Q: The target is a globin domain-containing protein from Thiotrichales: MIIQDTLSTKAKAVIKTSTPLLREYGESIAKRTYDILFEKYPQVKPLFAKAPSNQPHLLARSIMAFCENVDNLDSIMKDLEIISQRHVAADVHPGHYTMFGQSLLQAVQEILGKQASEEIICAWKDAYFFFADILIERERELSTNCAAKERTDVATA

The starting minibinder is: SEFLRELRERAEAAVSSPEEGASRALRDLLYEIHEALEGSPEEAFELADELYERRFEFLERRRRERQ

Co-folded model of the target and the binder:
Amino acid sequence: MIIQDTLSTKAKAVIKTSTPLLREYGESIAKRTYDILFEKYPQVKPLFAKAPSNQPHLLARSIMAFCENVDNLDSIMKDLEIISQRHVAADVHPGHYTMFGQSLLQAVQEILGKQASEEIICAWKDAYFFFADILIERERELSTNCAAKERTDVATA
Amino acid sequence: SEFLRELRERAEAAVSSPEEGASRALRDLLYEIHEALEGSPEEAFELADELYERRFEFLERRRRERQ
């Protein structure tokens, strides 16, 4: 992996202690995230044309699995690969991750209210973008390797 | 604005930085730029897409030069 960023020990600890909040509110947070995303950035709606109707539930489950395995990335790398391939197929770009991240953190603030301490918000922001960077790097590799192969095939023809 | 200009300048510096943590710094700056350009989401998106691509091109070039 080209990007060498890591999650701090403090951020990991806050994420682990936040698991009960995610278990209770994760689906509400996920549903609200998509509402905010589509309201603020309607241009991303086509990216979800093939998404299942239970996409917020799947997102909430993925976030839970990520938080539970924050110390054991190897356990989720296969899932991240599958997600990366789906995102390339849907034409997801790095700028979309920032839009989603802002929508997610706003949803967290709205749903958790007083329970959304600054410490929790900072830790979840750090975690989201840590995993977003892994996905962005992998998605670029998938796209670049495909494009380079096409150019090579054309040149040899 | 001058604040947005400073954010962009710092993001440009992070794009070409070999320092550990520069990719995280770029990400954080793009987040702030997105908030500053709330009324122009397409502009913020295009900038993020461009700067991430340039960042990875820089890192890949460095990796190749070290082989």

A: Every structure and binding outcome here comes from computation rather than experiment.

Q: If the binder edit Glu35Ala is adopted, is it worth keeping?

A: Yes, predicted binding improves, and this variant becomes the reference. Either side chain, on helix 2, only grazes target Gln102. The gain may come from a new salt bridge nearby, between binder Glu38 and target Lys40.

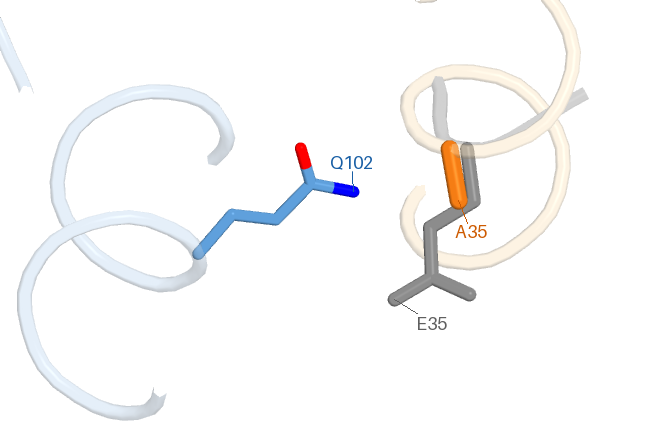
Glu35Ala beside target Gln102, with the old side chain gray, the new one orange and target residues blue. These views use one predicted model apiece and draw its polar contacts as dashes; a bond that most other predictions lack is treated as absent in the text.

Q: Is the Arg63Glu variant going to bind worse?

A: No, about equally in the model, so the reference stays. Arg63, on helix 3, only brushes target Ile2, and glutamate makes no lasting contact, so little is lost.

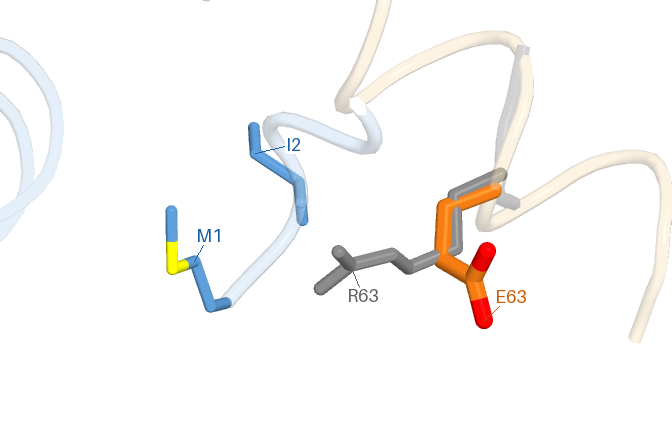
Arg63Glu near target Met1 and Ile2.

Q: With Glu38Ala and Phe56Leu, does the binder hold on more firmly?

A: No, less firmly by prediction. The loop residue Glu38 loses its salt bridge to target Lys40. On helix 3, the smaller Leu56 keeps target Ile2, Ile3 and Arg140 but lets go of Ile136 and Glu137. Either loss could matter.

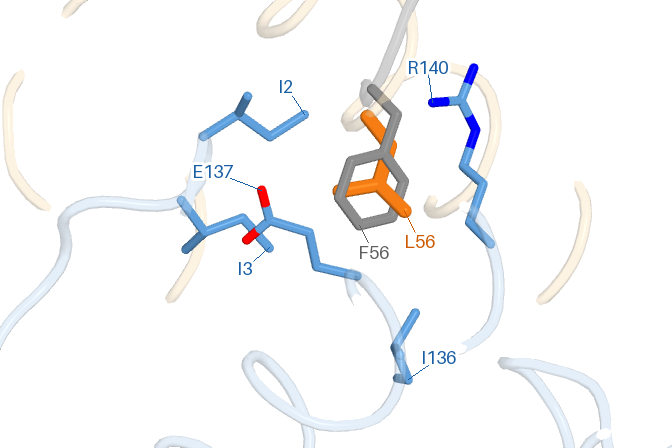
Phe56Leu among target Ile2, Ile3, Ile136, Glu137 and Arg140.

Q: Are Tyr31Leu and Ala36Ser worth keeping?

A: Yes, computed binding improves, and both enter the reference. On helix 2, Leu31 retains tyrosine's packing against target Gln102, Lys125 and Phe129, though not its Leu105 contact or backbone hydrogen bond to Gln102. Binder Asp28 gains a salt bridge to target Lys125, perhaps given room by the smaller side chain. Loop position 36 stays off the target, but the edits' effects cannot be separated.

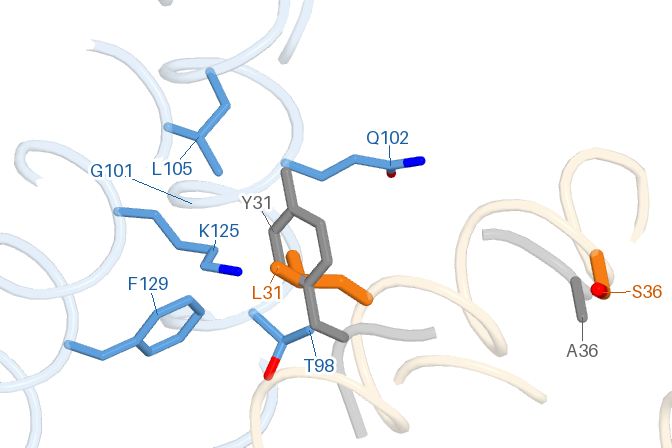
Tyr31Leu and Ala36Ser, with target Gln102, Leu105, Lys125 and Phe129.

Q: Is the variant with Ser23Glu and Asp49Trp going to bind worse?

A: Yes, far worse in the prediction. Glu23, on helix 2, brings negative charge close to target Asp133. On helix 3, Asp49's hydrogen bond to the target's Gly95 backbone gives way to tryptophan lying against His93 and His96. Repulsion and the lost bond are both plausible causes.

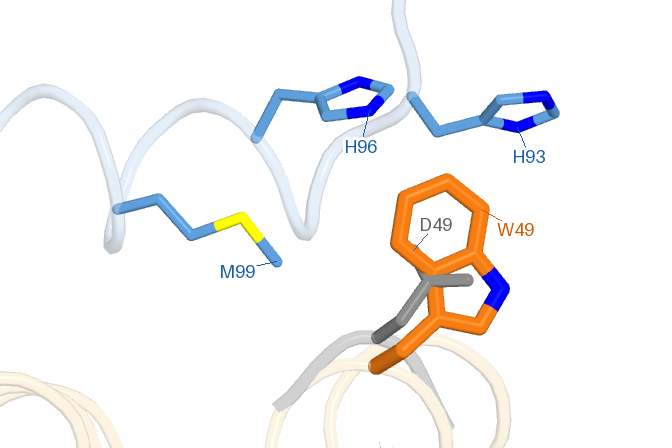
Asp49Trp near target His93, His96 and Met99, with the old binder laid onto the new pose.

Q: Does Leu59Pro give a firmer hold?

A: No, a weaker one is expected. Leu59's hydrophobic contacts with target Ile2 and Ile3 vanish, as does binder Glu60's salt bridge to target Arg140. Proline lacks a backbone amide hydrogen and probably distorts helix 3.

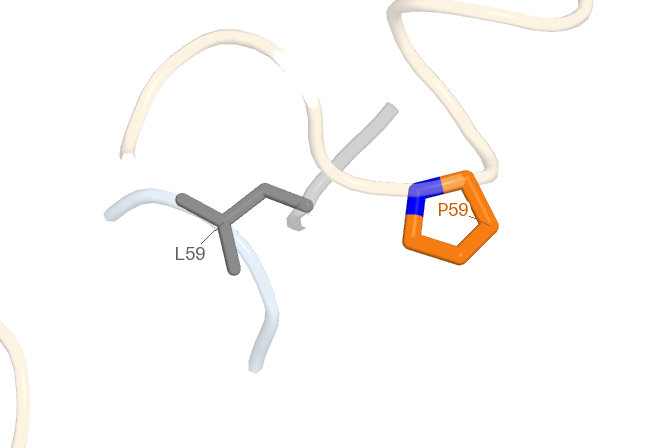
Leu59Pro, with the old binder laid onto the new pose and no target residue close enough to draw.

Q: Would Ala48Tyr be worth adopting?

A: No, modelled binding declines sharply. Ala48, on helix 3, just reaches target Gly95 and Thr98. Tyrosine presses against both and Pro94, and hydrogen-bonds to Thr98. These added contacts don't explain the decline, though the ring may be too large for a close fit.

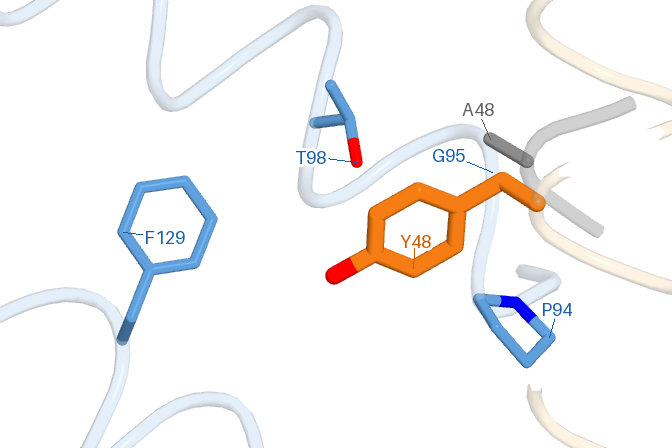
Ala48Tyr with target Pro94, Gly95, Thr98 and Phe129.

Q: Is the Ala48Arg variant going to bind worse?

A: Yes, the prediction is far worse, with no reliable binding arrangement from which to read contacts. A long, charged side chain may not fit where alanine sits.

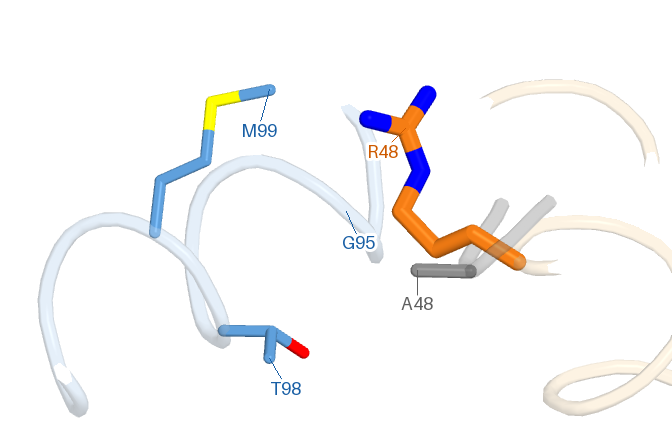
Ala48Arg near target Gly95, Thr98 and Met99.

Q: Does Ala48Lys make the binder hold more firmly?

A: No, much less firmly in the model, and its placement is again uncertain. Tyrosine, arginine and lysine all exceed alanine in size, suggesting that space is the constraint.

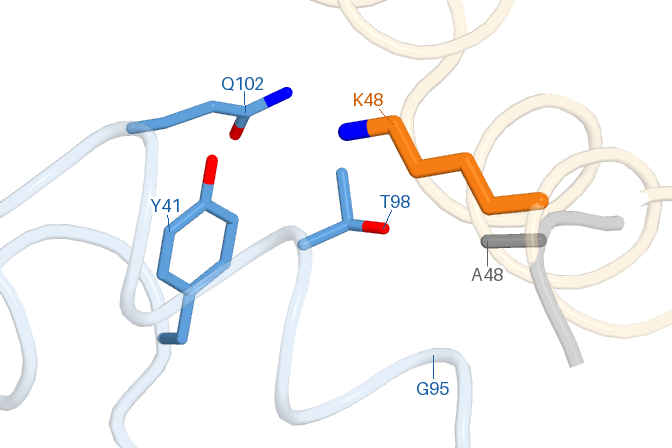
Ala48Lys near target Tyr41, Gly95, Thr98 and Gln102.

Q: Is Arg66Asn worth keeping?

A: Not especially; predicted binding barely changes, and the reference stands. Neither residue, at the end of helix 3, holds a contact with the target.

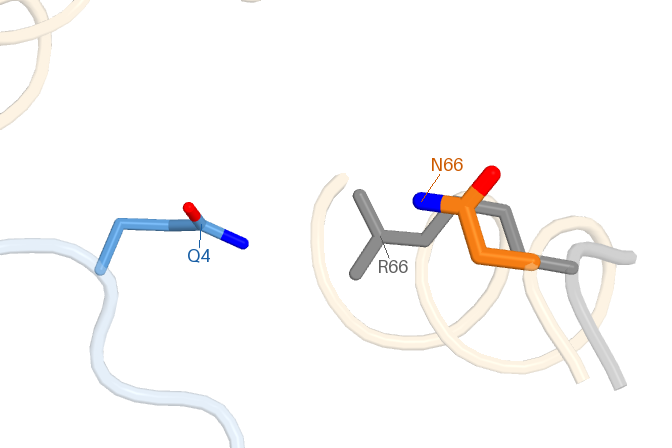
Arg66Asn near target Gln4.

Q: Will Phe45Tyr, Ala48Phe and Phe56Arg together bind worse?

A: Yes, far worse as computed. Along helix 3, Tyr45 loses target His96, and Phe48 adds bulk against target Pro94, Gly95 and Thr98. Arg56 gives up target Ile3 and Ile136 and sits near the like-charged Arg140. Crowding at 48 would fit the earlier variants, but no edit is isolated here.

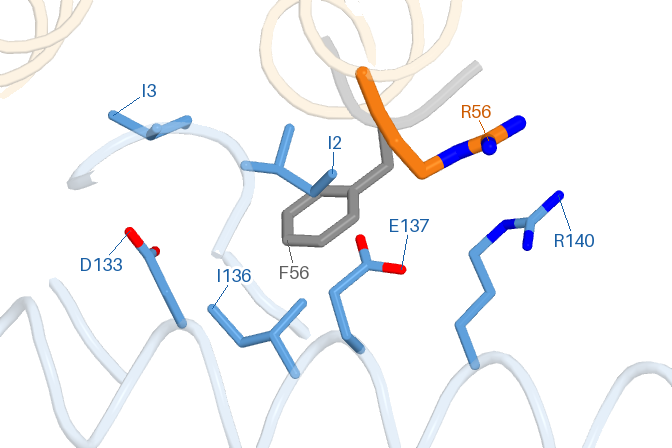
Phe56Arg with target Ile3, Ile136, Glu137 and Arg140.

Q: With Leu31Gly, Glu42Ala and Glu60Thr, is the hold firmer?

A: No, it is predicted to be much weaker. Gly31 has only a backbone hydrogen bond to target Gln102 in place of leucine's packing, and glycine tends to loosen helices. Thr60 loses the salt bridge to target Arg140, while position 42 still just skims target Gln43. The changes at 31 and 60 are the likelier causes.

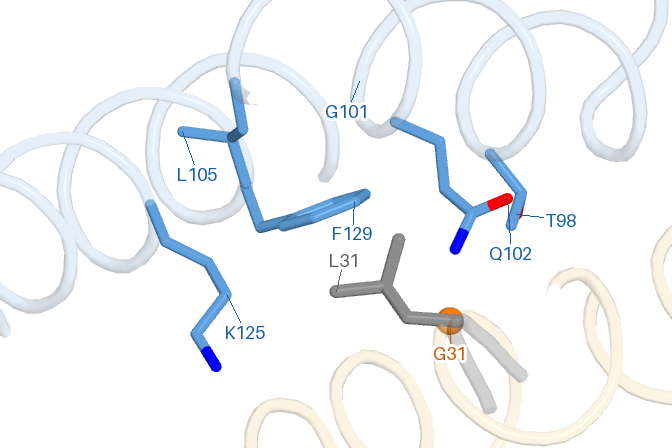
Leu31Gly facing target Gln102, Leu105, Lys125 and Phe129.

Q: Are Leu7Arg, Leu29Ala and Glu57Ala worth adopting?

A: Yes, modelled binding improves, and all three join the reference. Positions 7 and 29, on helices 1 and 2, make no steady target contact, and 57 hardly reaches target Arg140 before or after. The effect may be indirect: binder Leu30 now rests on target Thr98, and binder His34 hydrogen-bonds to Thr98 and the Met99 backbone.

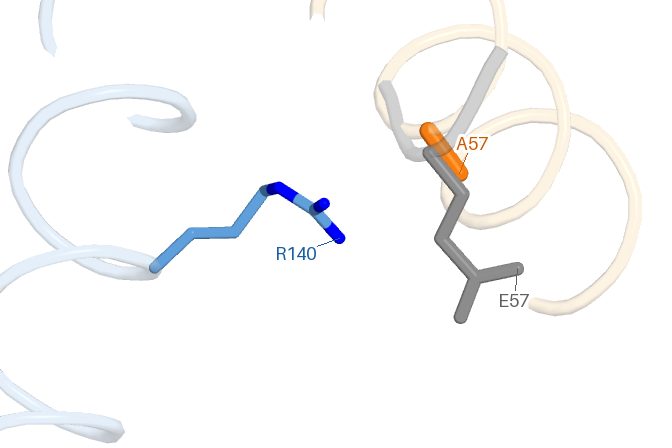
Glu57Ala near target Arg140.

Q: Is the variant with Arg27Met, Leu31Ala and Glu60Lys going to bind worse?

A: Yes, far worse by prediction. On helix 2, Met27 lies against target Tyr128 and Phe129 but cannot replace arginine's salt bridge to Asp126, and Ala31 no longer reaches target Lys125 or Phe129. Lys60 forfeits the salt bridge to target Arg140. Any of these could contribute.

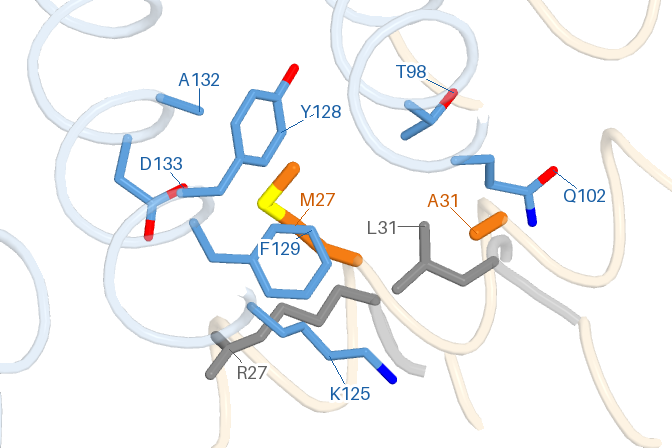
Arg27Met and Leu31Ala with target Gln102, Lys125, Tyr128 and Phe129.

Q: Does Arg66Glu tighten the hold?

A: No, the expected hold is about as firm, so the reference is unchanged. Position 66 stays clear of the target with either charge.

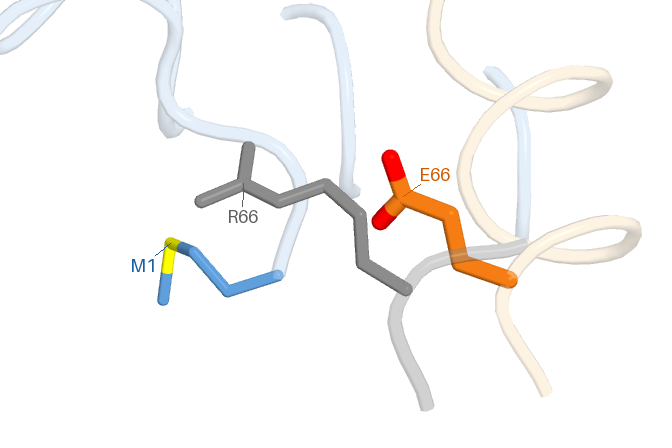
Arg66Glu near target Met1.

Q: Are Ser23Met and Arg24Phe worth keeping?

A: No, predicted binding falls steeply, and the model finds no dependable placement. Ser23 has no steady contact in the reference, but Arg24 forms a salt bridge to target Asp126 that phenylalanine cannot make. That loss or the added bulk may be responsible.

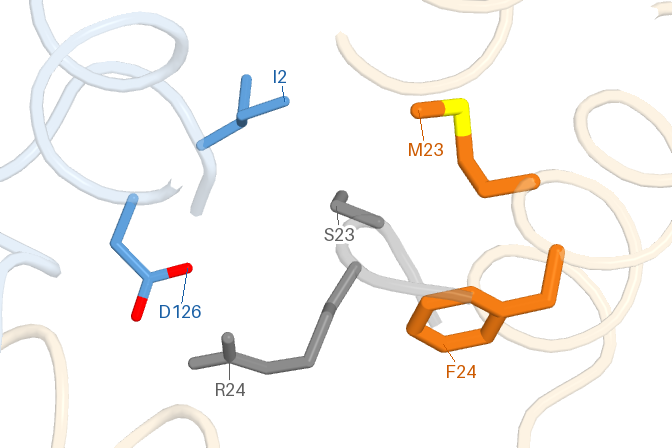
Arg24Phe and Ser23Met near target Ile2 and Asp126, with the variant laid onto the earlier design's pose.

Q: Is Phe56Arg alone going to bind worse?

A: No, about equally in the model, and the reference keeps Phe56. Arginine loses the ring's contacts with target Ile3, Asp133, Ile136 and Glu137, and lies against Ile2 and the like-charged Arg140. New hydrogen bonds may compensate, from binder Ser23 to the target's Ile2 backbone and binder Arg27 to target Gln4.

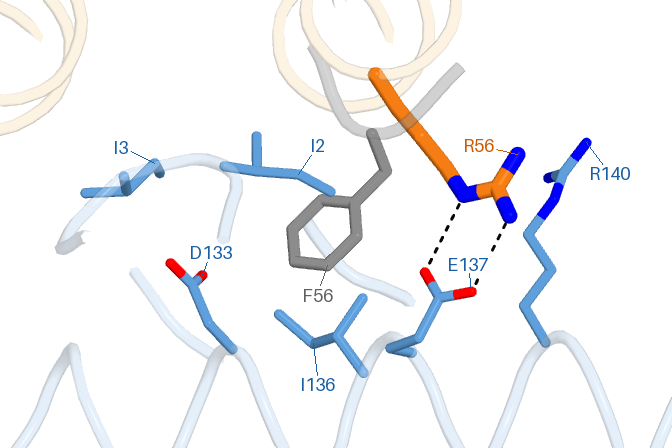
Phe56Arg among target Ile2, Ile3, Asp133, Ile136, Glu137 and Arg140.

Q: With Ala14Leu, does the binder hold on more firmly?

A: Yes, more firmly as computed, making this the reference. Position 14, on helix 1, contacts the target with neither side chain, so leucine may act by adjusting the binder's own packing. Binder Arg27 switches its salt bridge from target Asp126 to Asp133, and binder Leu31 reaches target Leu105.

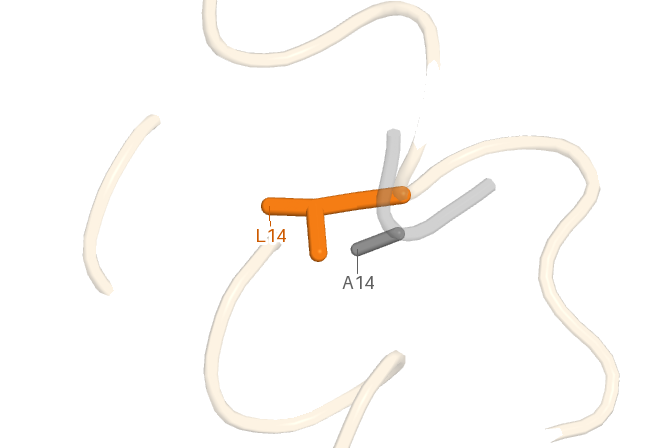
Ala14Leu, with no target residue close enough to draw.

Q: Is Arg27Met alone worth adopting?

A: No, predicted binding declines sharply. Methionine keeps the contact with target Phe129 and adds Thr98, but the salt bridge to Asp133 disappears. Hydrophobic contact apparently cannot replace the positive charge here.

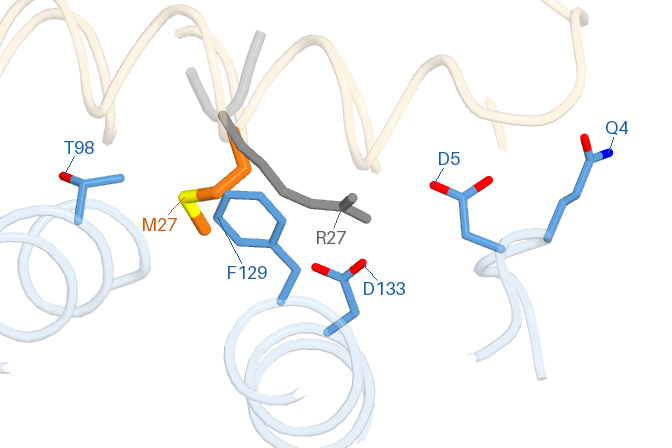
Arg27Met with target Thr98, Phe129 and Asp133.

Q: Which design is best overall?

A: The one carrying Leu7Arg, Ala14Leu, Leu29Ala, Tyr31Leu, Glu35Ala, Ala36Ser and Glu57Ala, which is predicted to bind far better than the start, with a confidently modelled interface.

Its sequence is: SEFLRERRERAEALVSSPEEGASRALRDALLEIHASLEGSPEEAFELADELYERRFAFLERRRRERQ

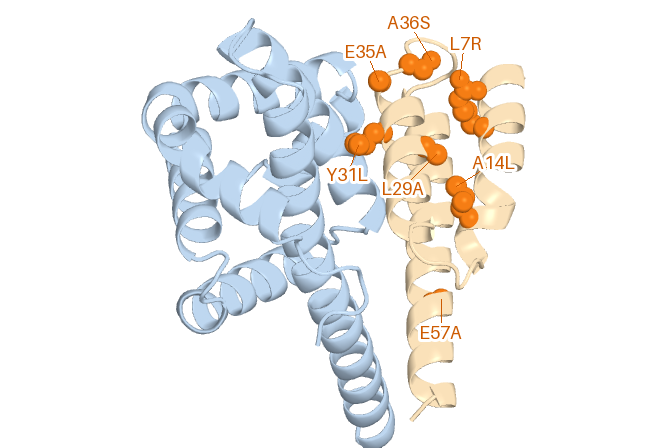
The final complex, with the target pale blue, the binder pale orange and side chains that differ from the start as orange spheres.

Q: What does this target want from a binder?

A: On helix 2, the predictions favor complementary charges: Arg27, the best supported, facing target Asp133, with Arg24 facing Asp126 and Asp28 facing Lys125. Beside them, hydrophobic Leu31 covers target Leu105 and Phe129, and His34 hydrogen-bonds around target Tyr41 and Thr98.

On helix 3, they favor a small residue at 48, with Phe45, Asp49 and Tyr52 fitting around target His93 to Met99. Leu59 meets target Ile3, and Glu60 pairs with target Arg140. Phe56 covers target Ile3 and Ile136, although arginine is tolerated there. Positions 63 and 66 accept the edits tried, while edits away from the interface can help.

The predictions argue against large side chains at 48, proline at 59 and losing the charge at 27. Less certainly, since these edits come in combinations, they disfavor glycine or alanine at 31, glutamate at 23, tryptophan at 49, and losing the charges of Arg24 or Glu60.